# Reading a minibinder interface on thiopurine S-methyltransferase

A phenylalanine sits on a loop near the end of bacterial thiopurine S-methyltransferase, the target, and both helices of a 76-residue minibinder gather around its ring. All structures and outcomes here are predicted by computer, not measured in a laboratory.

Target: MPTPSQPEFWNKRYLSDDTPWDLGAIPTDLRAFLKKKGKGAKVLIPGCGTGYEIKAFAEAGYEVTAIDFAPFAVERARRLVGPALADRVILGDFFQHDLPGDSFDVIYERSFVCSLPPDRRPAYRDRMAQLLKYRGLLIGYYYYNKPSLLEGPPYGFAWGTADELFSRYFLLVKDEPVNDSLPLFAGRERWQHRRRTSFQD

Starting binder: MTPEQRRELARLLRLLAAILGDLAENEELREEAERGEPVGLFEAGDPEFFRFSDSIARNLTAKAEATIEKIREVLS

In silico complex, binder last:
């Protein structure tokens, strides 16, 4: 039986339309963020799902790169964004794919880190720090304080554990409740921005 | 002082210098914003930038203070 670490697990869910993380539109907090025009700033979107955010970032003036290791997710995203943006959607493993280090101004994630087994979280943090420029922003939706932190996906953070994880490379600079959270997350999402420091603590 | 303590002291001093460097840059960016210049993704006059800059200053100050305390412990 495939695991969440394998593309087969996610493809099976996409093929059966079992995608509870898919809102059918971009979330309100991201819509507000995108009022800031990108002016060619580079954004990376790992675990891109169905592609709504890709189109939204591109329309806001960002240079978008999206990556997902699930072939069916990539196919759906490419269809949604259209032929002009389809080449911006990469079939690949976010952790292993040859992406340019120290190059992105923004990394946006929704439902990505919570899809990973918790023992992958240090690799997630290190990869985000590797790919972001100094002063770049890691922005997204983070899932907290569910009753069983070992059960998932989605896997939730304990608050102190997230702080310890990210503080090595990042400062938490925005932390807000989410009003249009997916039912899957039971109102336990936070809209958070973290800034890449020049140092490793 | 043991060699291990000396290595830790050197690490802490380099960390403190980097934290202070990031703090100084935050002040420079804030000065640019106060002159009405855009900063990164923030347009000129965007009040959200000042909230963002305040948050950065608070976080880096706390890290600097914690690092200084660790330095004092090594030197004690």
């Amino acid at each position: 039986m495939p695991t969440p670490s394998q593309p087969e697990f996610w493809n099976k869910r996409y093929l059966s339309d079992d995608t509870p993380w898919d809102l059918g539109a971009i979330p309100t907090d991201l819509r507000a963020f995108l009022k800031k025009k990108g002016k060619g700033a580079k954004v990376l979107i790992p675990g891109c799902g169905t592609g709504y955010e890709i189109k939204a970032f591109a329309e806001a003036g960002y240079e978008v790169t999206a990556i997902d290791f699930a072939p069916f997710a990539v196919e759906r995203a490419r269809r949604l964004v259209g032929p002009a943006l389809a080449d911006r959607v990469i079939l690949g493993d976010f952790f292993q794919h040859d992406l340019p280090g120290d190059s992105f101004d923004v990394i946006y994630e929704r439902s990505f880190v919570c899809s990973l087994p918790p023992d992958r979280r240090p690799a997630y943090r290190d990869r985000m720090a590797q790919l972001l420029k100094y002063r770049g922003l890691l922005i997204g939706y983070y899932y907290y304080n569910k009753p069983s932190l070992l059960e998932g996906p989605p896997y939730g953070f304990a608050w102190g554990t997230a702080d310890e994880l990210f503080s090595r490379y990042f400062l938490l600079v925005k932390d807000e409740p989410v009003n249009d959270s997916l039912p899957l997350f039971a109102g336990r999402e936070r809209w958070q921005h973290r800034r890449r420091t020049s140092f490793q603590d | 002082m043991t060699p291990e303590q000396r290595r830790e002291l050197a690490r802490l001093l380099r960390l403190l210098a980097a934290i202070l460097g990031d703090l100084a840059e935050n002040e420079e960016l804030r000065e640019e914003a106060e002159r009405g210049e855009p900063v990164g993704l923030f347009e000129a006059g965007d009040p959200e930038f000042f909230r963002f800059s305040d948050s950065i200053a608070r976080n880096l100050t706390a890290k600097a203070e914690a690092t200084i305390e660790k330095i004092r412990e090594v030197l004690s």

That ring is the target's Phe199. Each step mutates the parent, the best binder so far, and mutations carry forward only where stated.

## The two helices and their hydrophobic contacts

Problem 1. The binder's Leu29 rests against target Arg135, its Phe52 against Leu137 and Val173, and its Leu60 against Leu171 and Phe199. What does L29F/F52L/L60P do?

Solution. Predicted affinity falls sharply, and no reliable binding arrangement emerges. Proline probably disrupts helix 2, though its effect is not isolated.

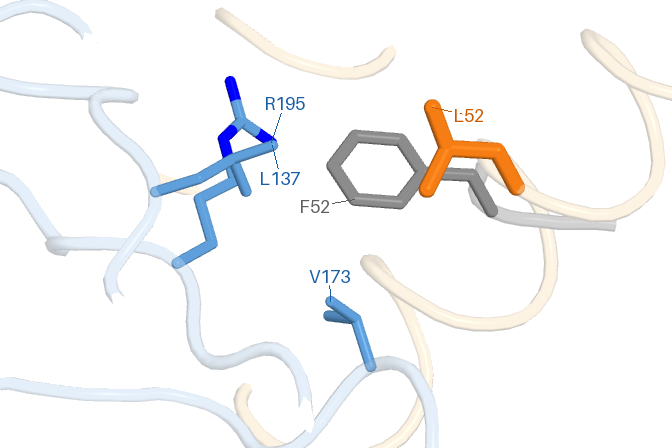
F52L laid onto the parent's pose, with the old side chain gray, the new one orange, and target Leu137, Val173 and Arg195 blue. These views use one predicted model apiece and draw its polar contacts as dashes; only those that persist from model to model count as bonds in the text.

Problem 2. Binder Ala33 in helix 1 and Glu69 in helix 2 make no lasting target contact. How does A33G/E69A fare?

Solution. It outperforms the parent in silico and replaces it. Neither new residue engages the target, so contacts do not explain the gain.

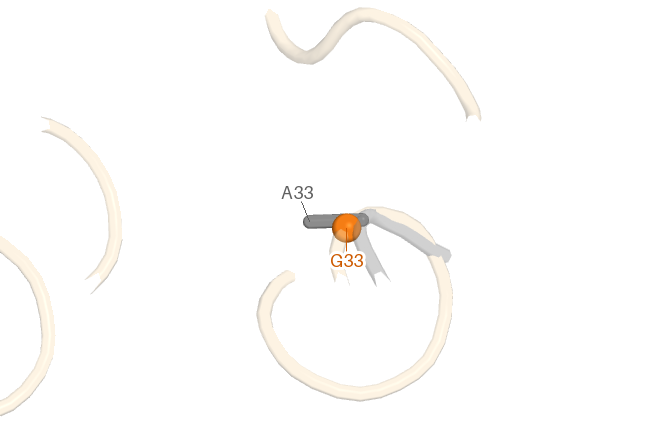
A33G, with no target residue near enough to draw.

Problem 3. Binder Leu15 touches target Phe199 and Asp201, while binder Phe52 and Leu60 cover hydrophobic side chains. What follows from L15K/F52D/L60K?

Solution. The variant is far less likely to bind, by the model, which cannot place it with confidence. Burying several charges at once may cost too much.

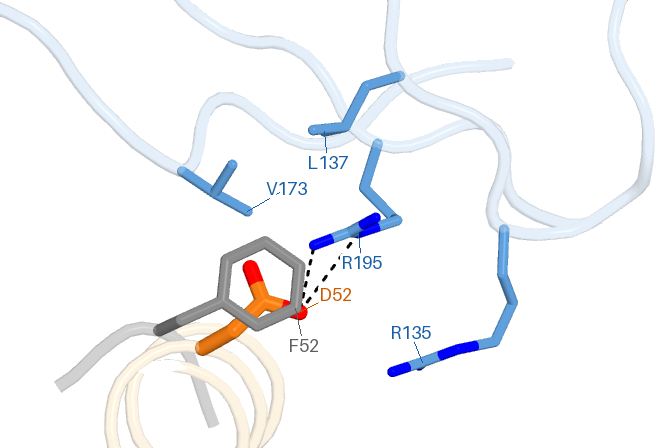
F52D beside target Arg135, Leu137, Val173 and Arg195.

## Helix 2 along the target's strand

Problem 4. In the parent, Asn59 lies against target Leu171. Does the longer amide of N59Q matter?

Solution. The modelled interface improves, and N59Q is kept. Gln59 retains the contact and hydrogen-bonds to the backbone of target Leu172, a bond Asn59 makes in the starting design but not in the parent. The extra reach plausibly makes it easier to form.

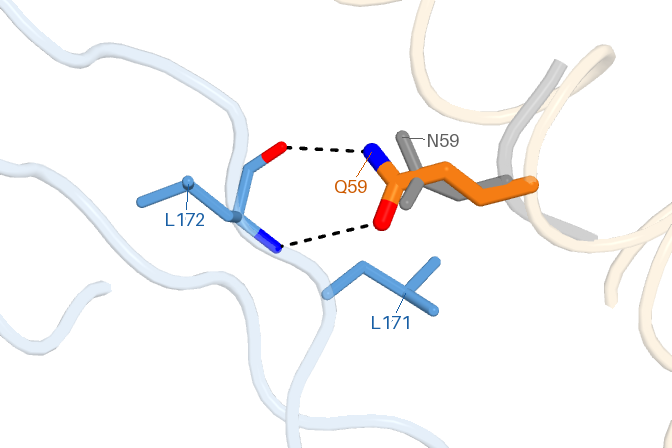
N59Q beside target Leu171 and Leu172.

Problem 5. Binder Ile56 nestles among target Leu171, Val173 and Arg195. What happens with I56F?

Solution. Predicted affinity falls steeply. The ring keeps those partners and adds target Thr197, but binder Lys63 loses its hold on target Leu171 and the Ser167 backbone. The added bulk may lever that part of helix 2 away.

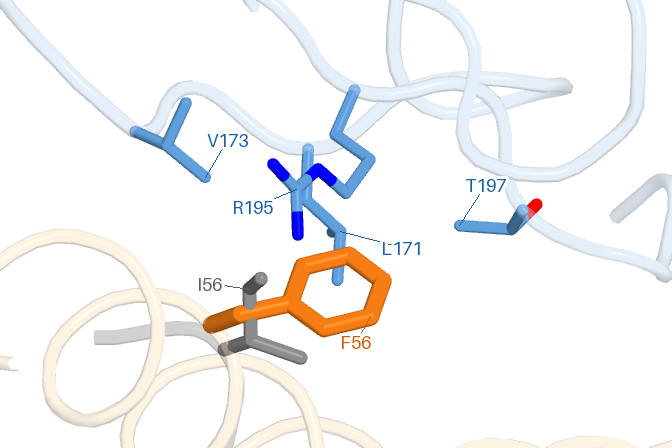
I56F among target Leu171, Val173, Arg195 and Thr197.

## The charged contacts

Problem 6. The binder's Ile19 touches target Phe199, its loop residue Leu41 meets Tyr62, and its Glu48 forms salt bridges with Lys36 and Lys174. How does I19V/L41E/E48M compare?

Solution. It greatly underperforms in silico. Val19 still reaches target Phe199 and Glu41 pairs with target Arg195, but Met48 finds no steady partner, and helix 1 loses some packing. The new salt bridge apparently cannot repay the combined losses.

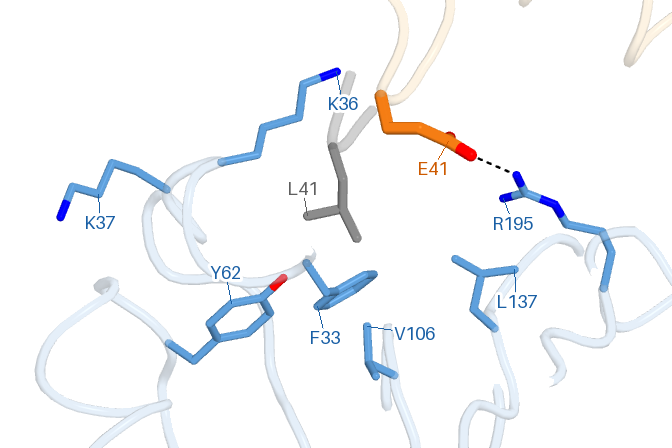
L41E with nearby target residues, including Lys36, Tyr62 and Arg195.

Problem 7. The binder's Glu25 hydrogen-bonds to target Tyr134 and pairs with Arg135, its Glu43 pairs with Lys39, and its Phe52 now touches Val173, Lys174 and His193. What does E25D/E43Q/F52E do?

Solution. Predicted affinity rises, giving a new parent. Asp25 keeps the bond to target Tyr134 and Gln43 only grazes target Lys35, both losing their salt bridges. Glu52 still lies against target Val173 and now pairs with Arg195. An acid may suit this boundary between hydrophobic and basic surface, but the credit belongs to the set.

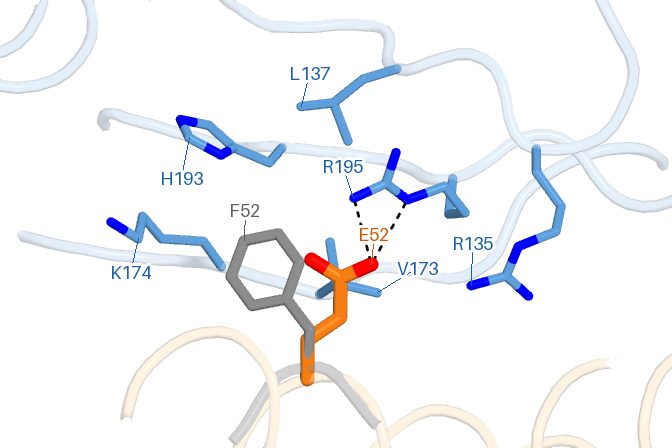
F52E with nearby target residues, including Val173, Lys174, His193 and Arg195.

Problem 8. Binder Glu52 pairs with target Arg195, and binder Ile56 touches Leu171 and Val173. Binder Lys63 crosses target Leu171 and Phe199, bonding to Asp201 and the Ser167 backbone. What about E52R/I56F/K63Y?

Solution. By the model, binding becomes much less likely, with no dependable pose. I56F is already costly alone, and removing the binder's side of both salt bridges probably adds to the harm.

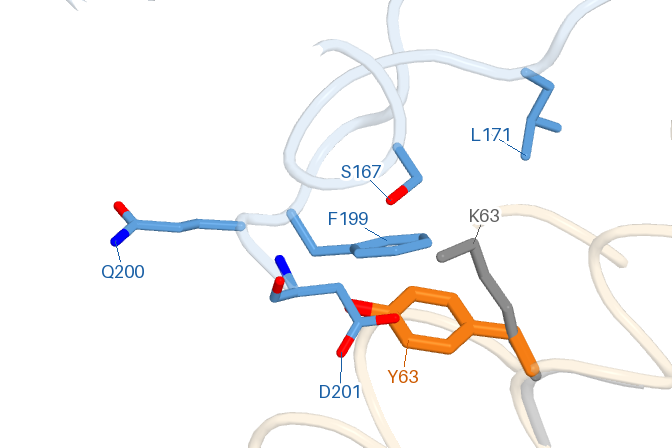
K63Y laid onto the parent's pose, near target Ser167, Leu171, Phe199, Gln200 and Asp201.

## The middle of each helix and the rim

Problem 9. Binder Asp22, in helix 1, hydrogen-bonds to target Tyr134 and to both the side chain and backbone of Ser198. What is the effect of D22L?

Solution. The modelled interface deteriorates severely. Leu22 touches target Tyr134, Thr197 and Phe199, but its side chain cannot accept hydrogen bonds. Packing seems a poor substitute for them here.

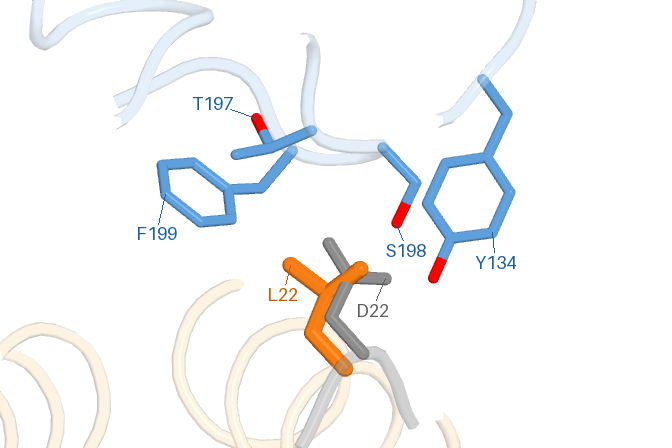
D22L beside target Tyr134, Thr197, Ser198 and Phe199.

Problem 10. In binder helix 2, Arg51 has no steady partner, Glu52 pairs with target Arg195, and Ser55 brushes target Leu172 and Val173. How does R51Q/E52L/S55D fare?

Solution. It underperforms in silico. Gln51 stays free, Asp55 remains marginal, and Leu52 keeps target Val173 without the salt bridge. That loss is a plausible cause, though not an isolated one.

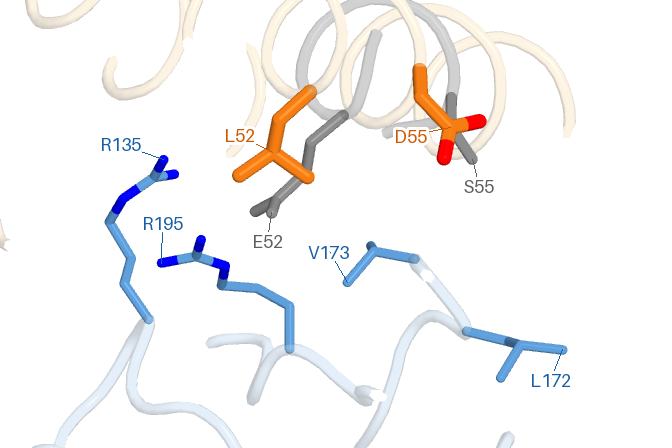
E52L and S55D near target Arg135, Leu172, Val173 and Arg195.

Problem 11. What happens when R51P alone replaces that unengaged binder arginine?

Solution. Predicted affinity holds about level, so the parent stays. Pro51 has no lasting contact either, while binder Asp46 gains a salt bridge to target Lys36. Proline may be tolerated because it lies near the start of the helix.

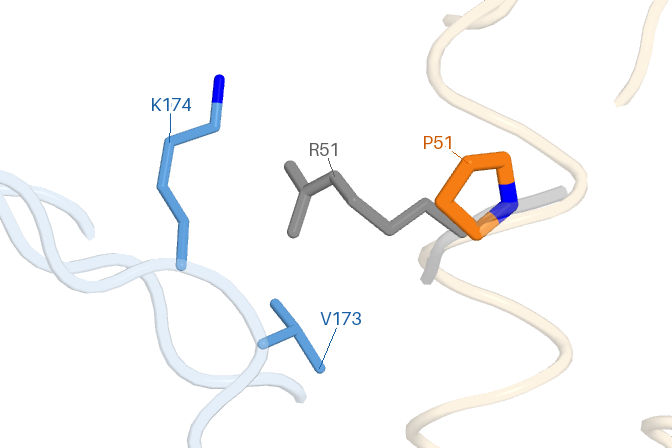
R51P near target Val173 and Lys174.

Problem 12. Binder Leu29, in helix 1, leans on target Arg135. What does L29M change?

Solution. The variant roughly ties the parent in silico and is not kept. Methionine makes the same contact, suggesting that either side chain can cover the arginine's hydrocarbon stem.

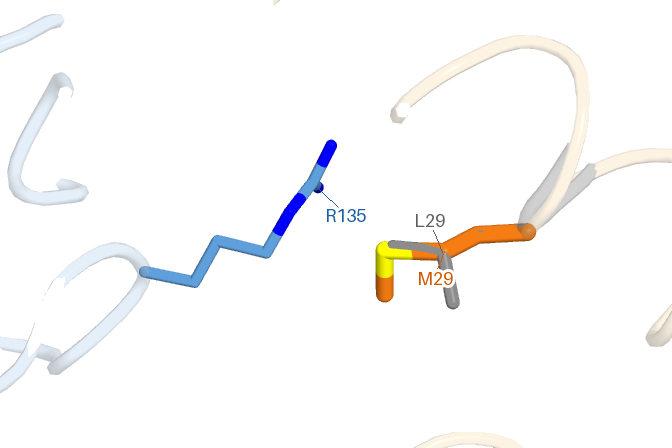
L29M beside target Arg135.

## Around the target's Tyr134 and Phe199

Problem 13. Binder Asp22 links target Tyr134 and Ser198, and binder Ile56 spans target Leu171 and Val173. What follows from D22A/I56V?

Solution. The modelled interface deteriorates greatly. Ala22 scarcely reaches target Tyr134, and Val56 retains only target Leu171. Lost hydrogen bonds would fit step 9, although reduced packing may contribute.

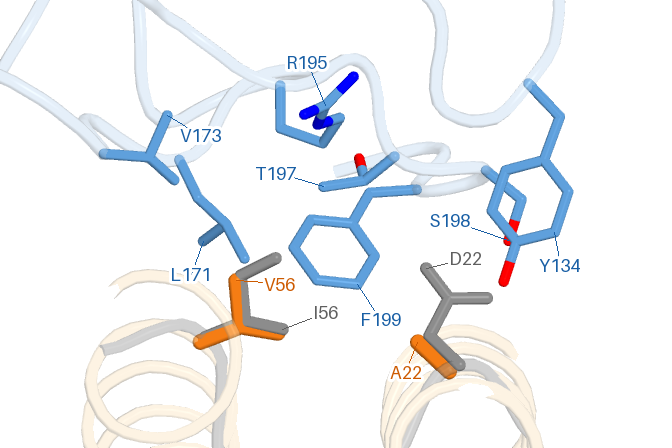
D22A and I56V with target residues including Tyr134, Leu171, Val173 and Ser198.

Problem 14. How does D22G, made alone at the same hydrogen-bonding position, compare?

Solution. It is far less likely to bind, by the model. The binder adopts a different pose, with Gly22 skimming target Leu171, Leu172 and Val173. The aspartate probably helps fix the binder's position, and glycine may also loosen helix 1.

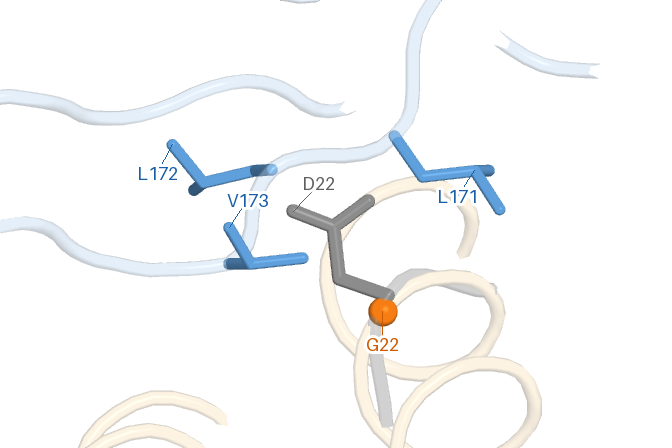
D22G with the parent laid onto the new pose, near target Leu171, Leu172 and Val173.

Problem 15. Binder Leu60 sits against target Leu171 and Phe199. What does L60K do alone?

Solution. Predicted affinity falls a long way. Lys60 keeps target Leu171 and hydrogen-bonds to Thr197, but binder positions 15, 18 and 60 all lose Phe199. The charge appears to unsettle the hydrophobic cluster around the ring.

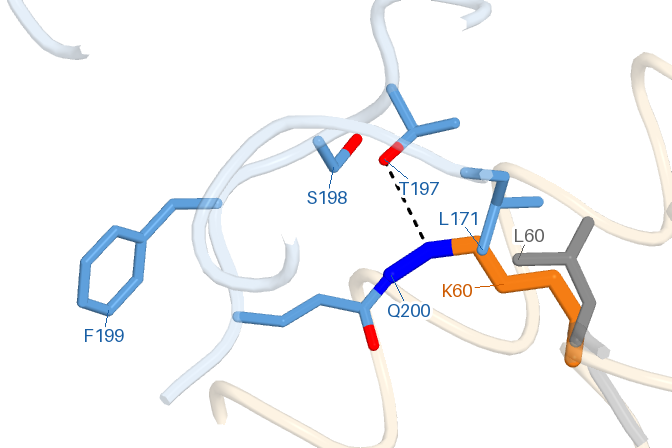
L60K with target residues including Leu171, Thr197 and Phe199.

Problem 16. Binder Asp25 hydrogen-bonds to target Tyr134, while binder Ala69 and the terminal Ser76 have no steady partners. How does D25F/A69E/S76R fare?

Solution. It performs about the same in silico, and the parent stands. Phe25 lies against target Tyr134 and Arg135, and that arginine gains a hydrogen bond from binder Asn26 while losing binder Leu29. The gains and losses may cancel.

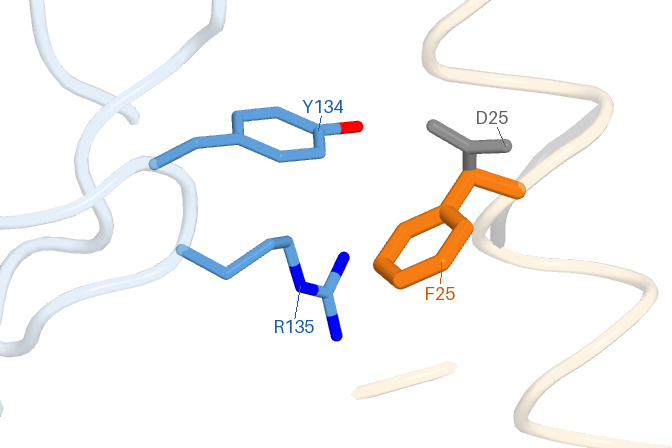
D25F beside target Tyr134 and Arg135.

## The whole interface

The best design comes from step 7 and carries E25D/A33G/E43Q/F52E/N59Q/E69A. It far outperforms the start in silico, and its interface is predicted with confidence.

Final binder: MTPEQRRELARLLRLLAAILGDLADNEELREEGERGEPVGLFQAGDPEFFRESDSIARQLTAKAEATIAKIREVLS

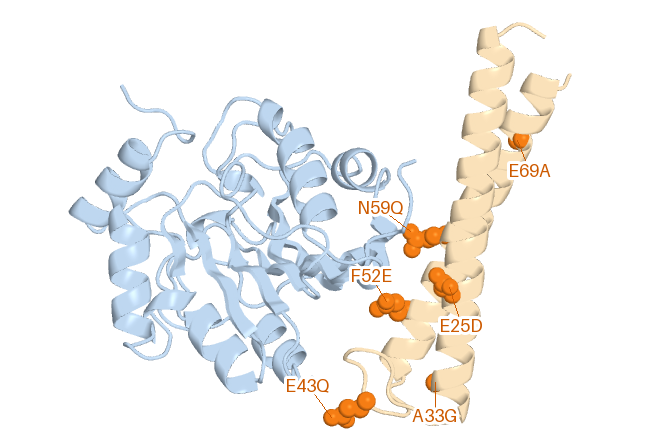
The final complex, with the target pale blue, the binder pale orange, and side chains that differ from the start as orange spheres.

The predictions favor a hydrophobic cradle for target Phe199, built from binder Leu15, Ala18, Ile19 and Leu60. Beside it they favor an aspartate at binder position 22, hydrogen-bonded to target Tyr134 and Ser198.

Along helix 2, the preferred binder has isoleucine at 56, a glutamine at 59 that reaches the target's strand backbone, and a lysine at 63 paired with target Asp201. Its glutamates at 48 and 52 meet basic target residues, although the evidence for these and for Lys63 comes only from combined mutations. Binder positions 25, 29 and 51 appear more forgiving.

The predictions argue against replacing the binder's Asp22, putting lysine or probably proline at 60, or crowding 56 with an aromatic ring.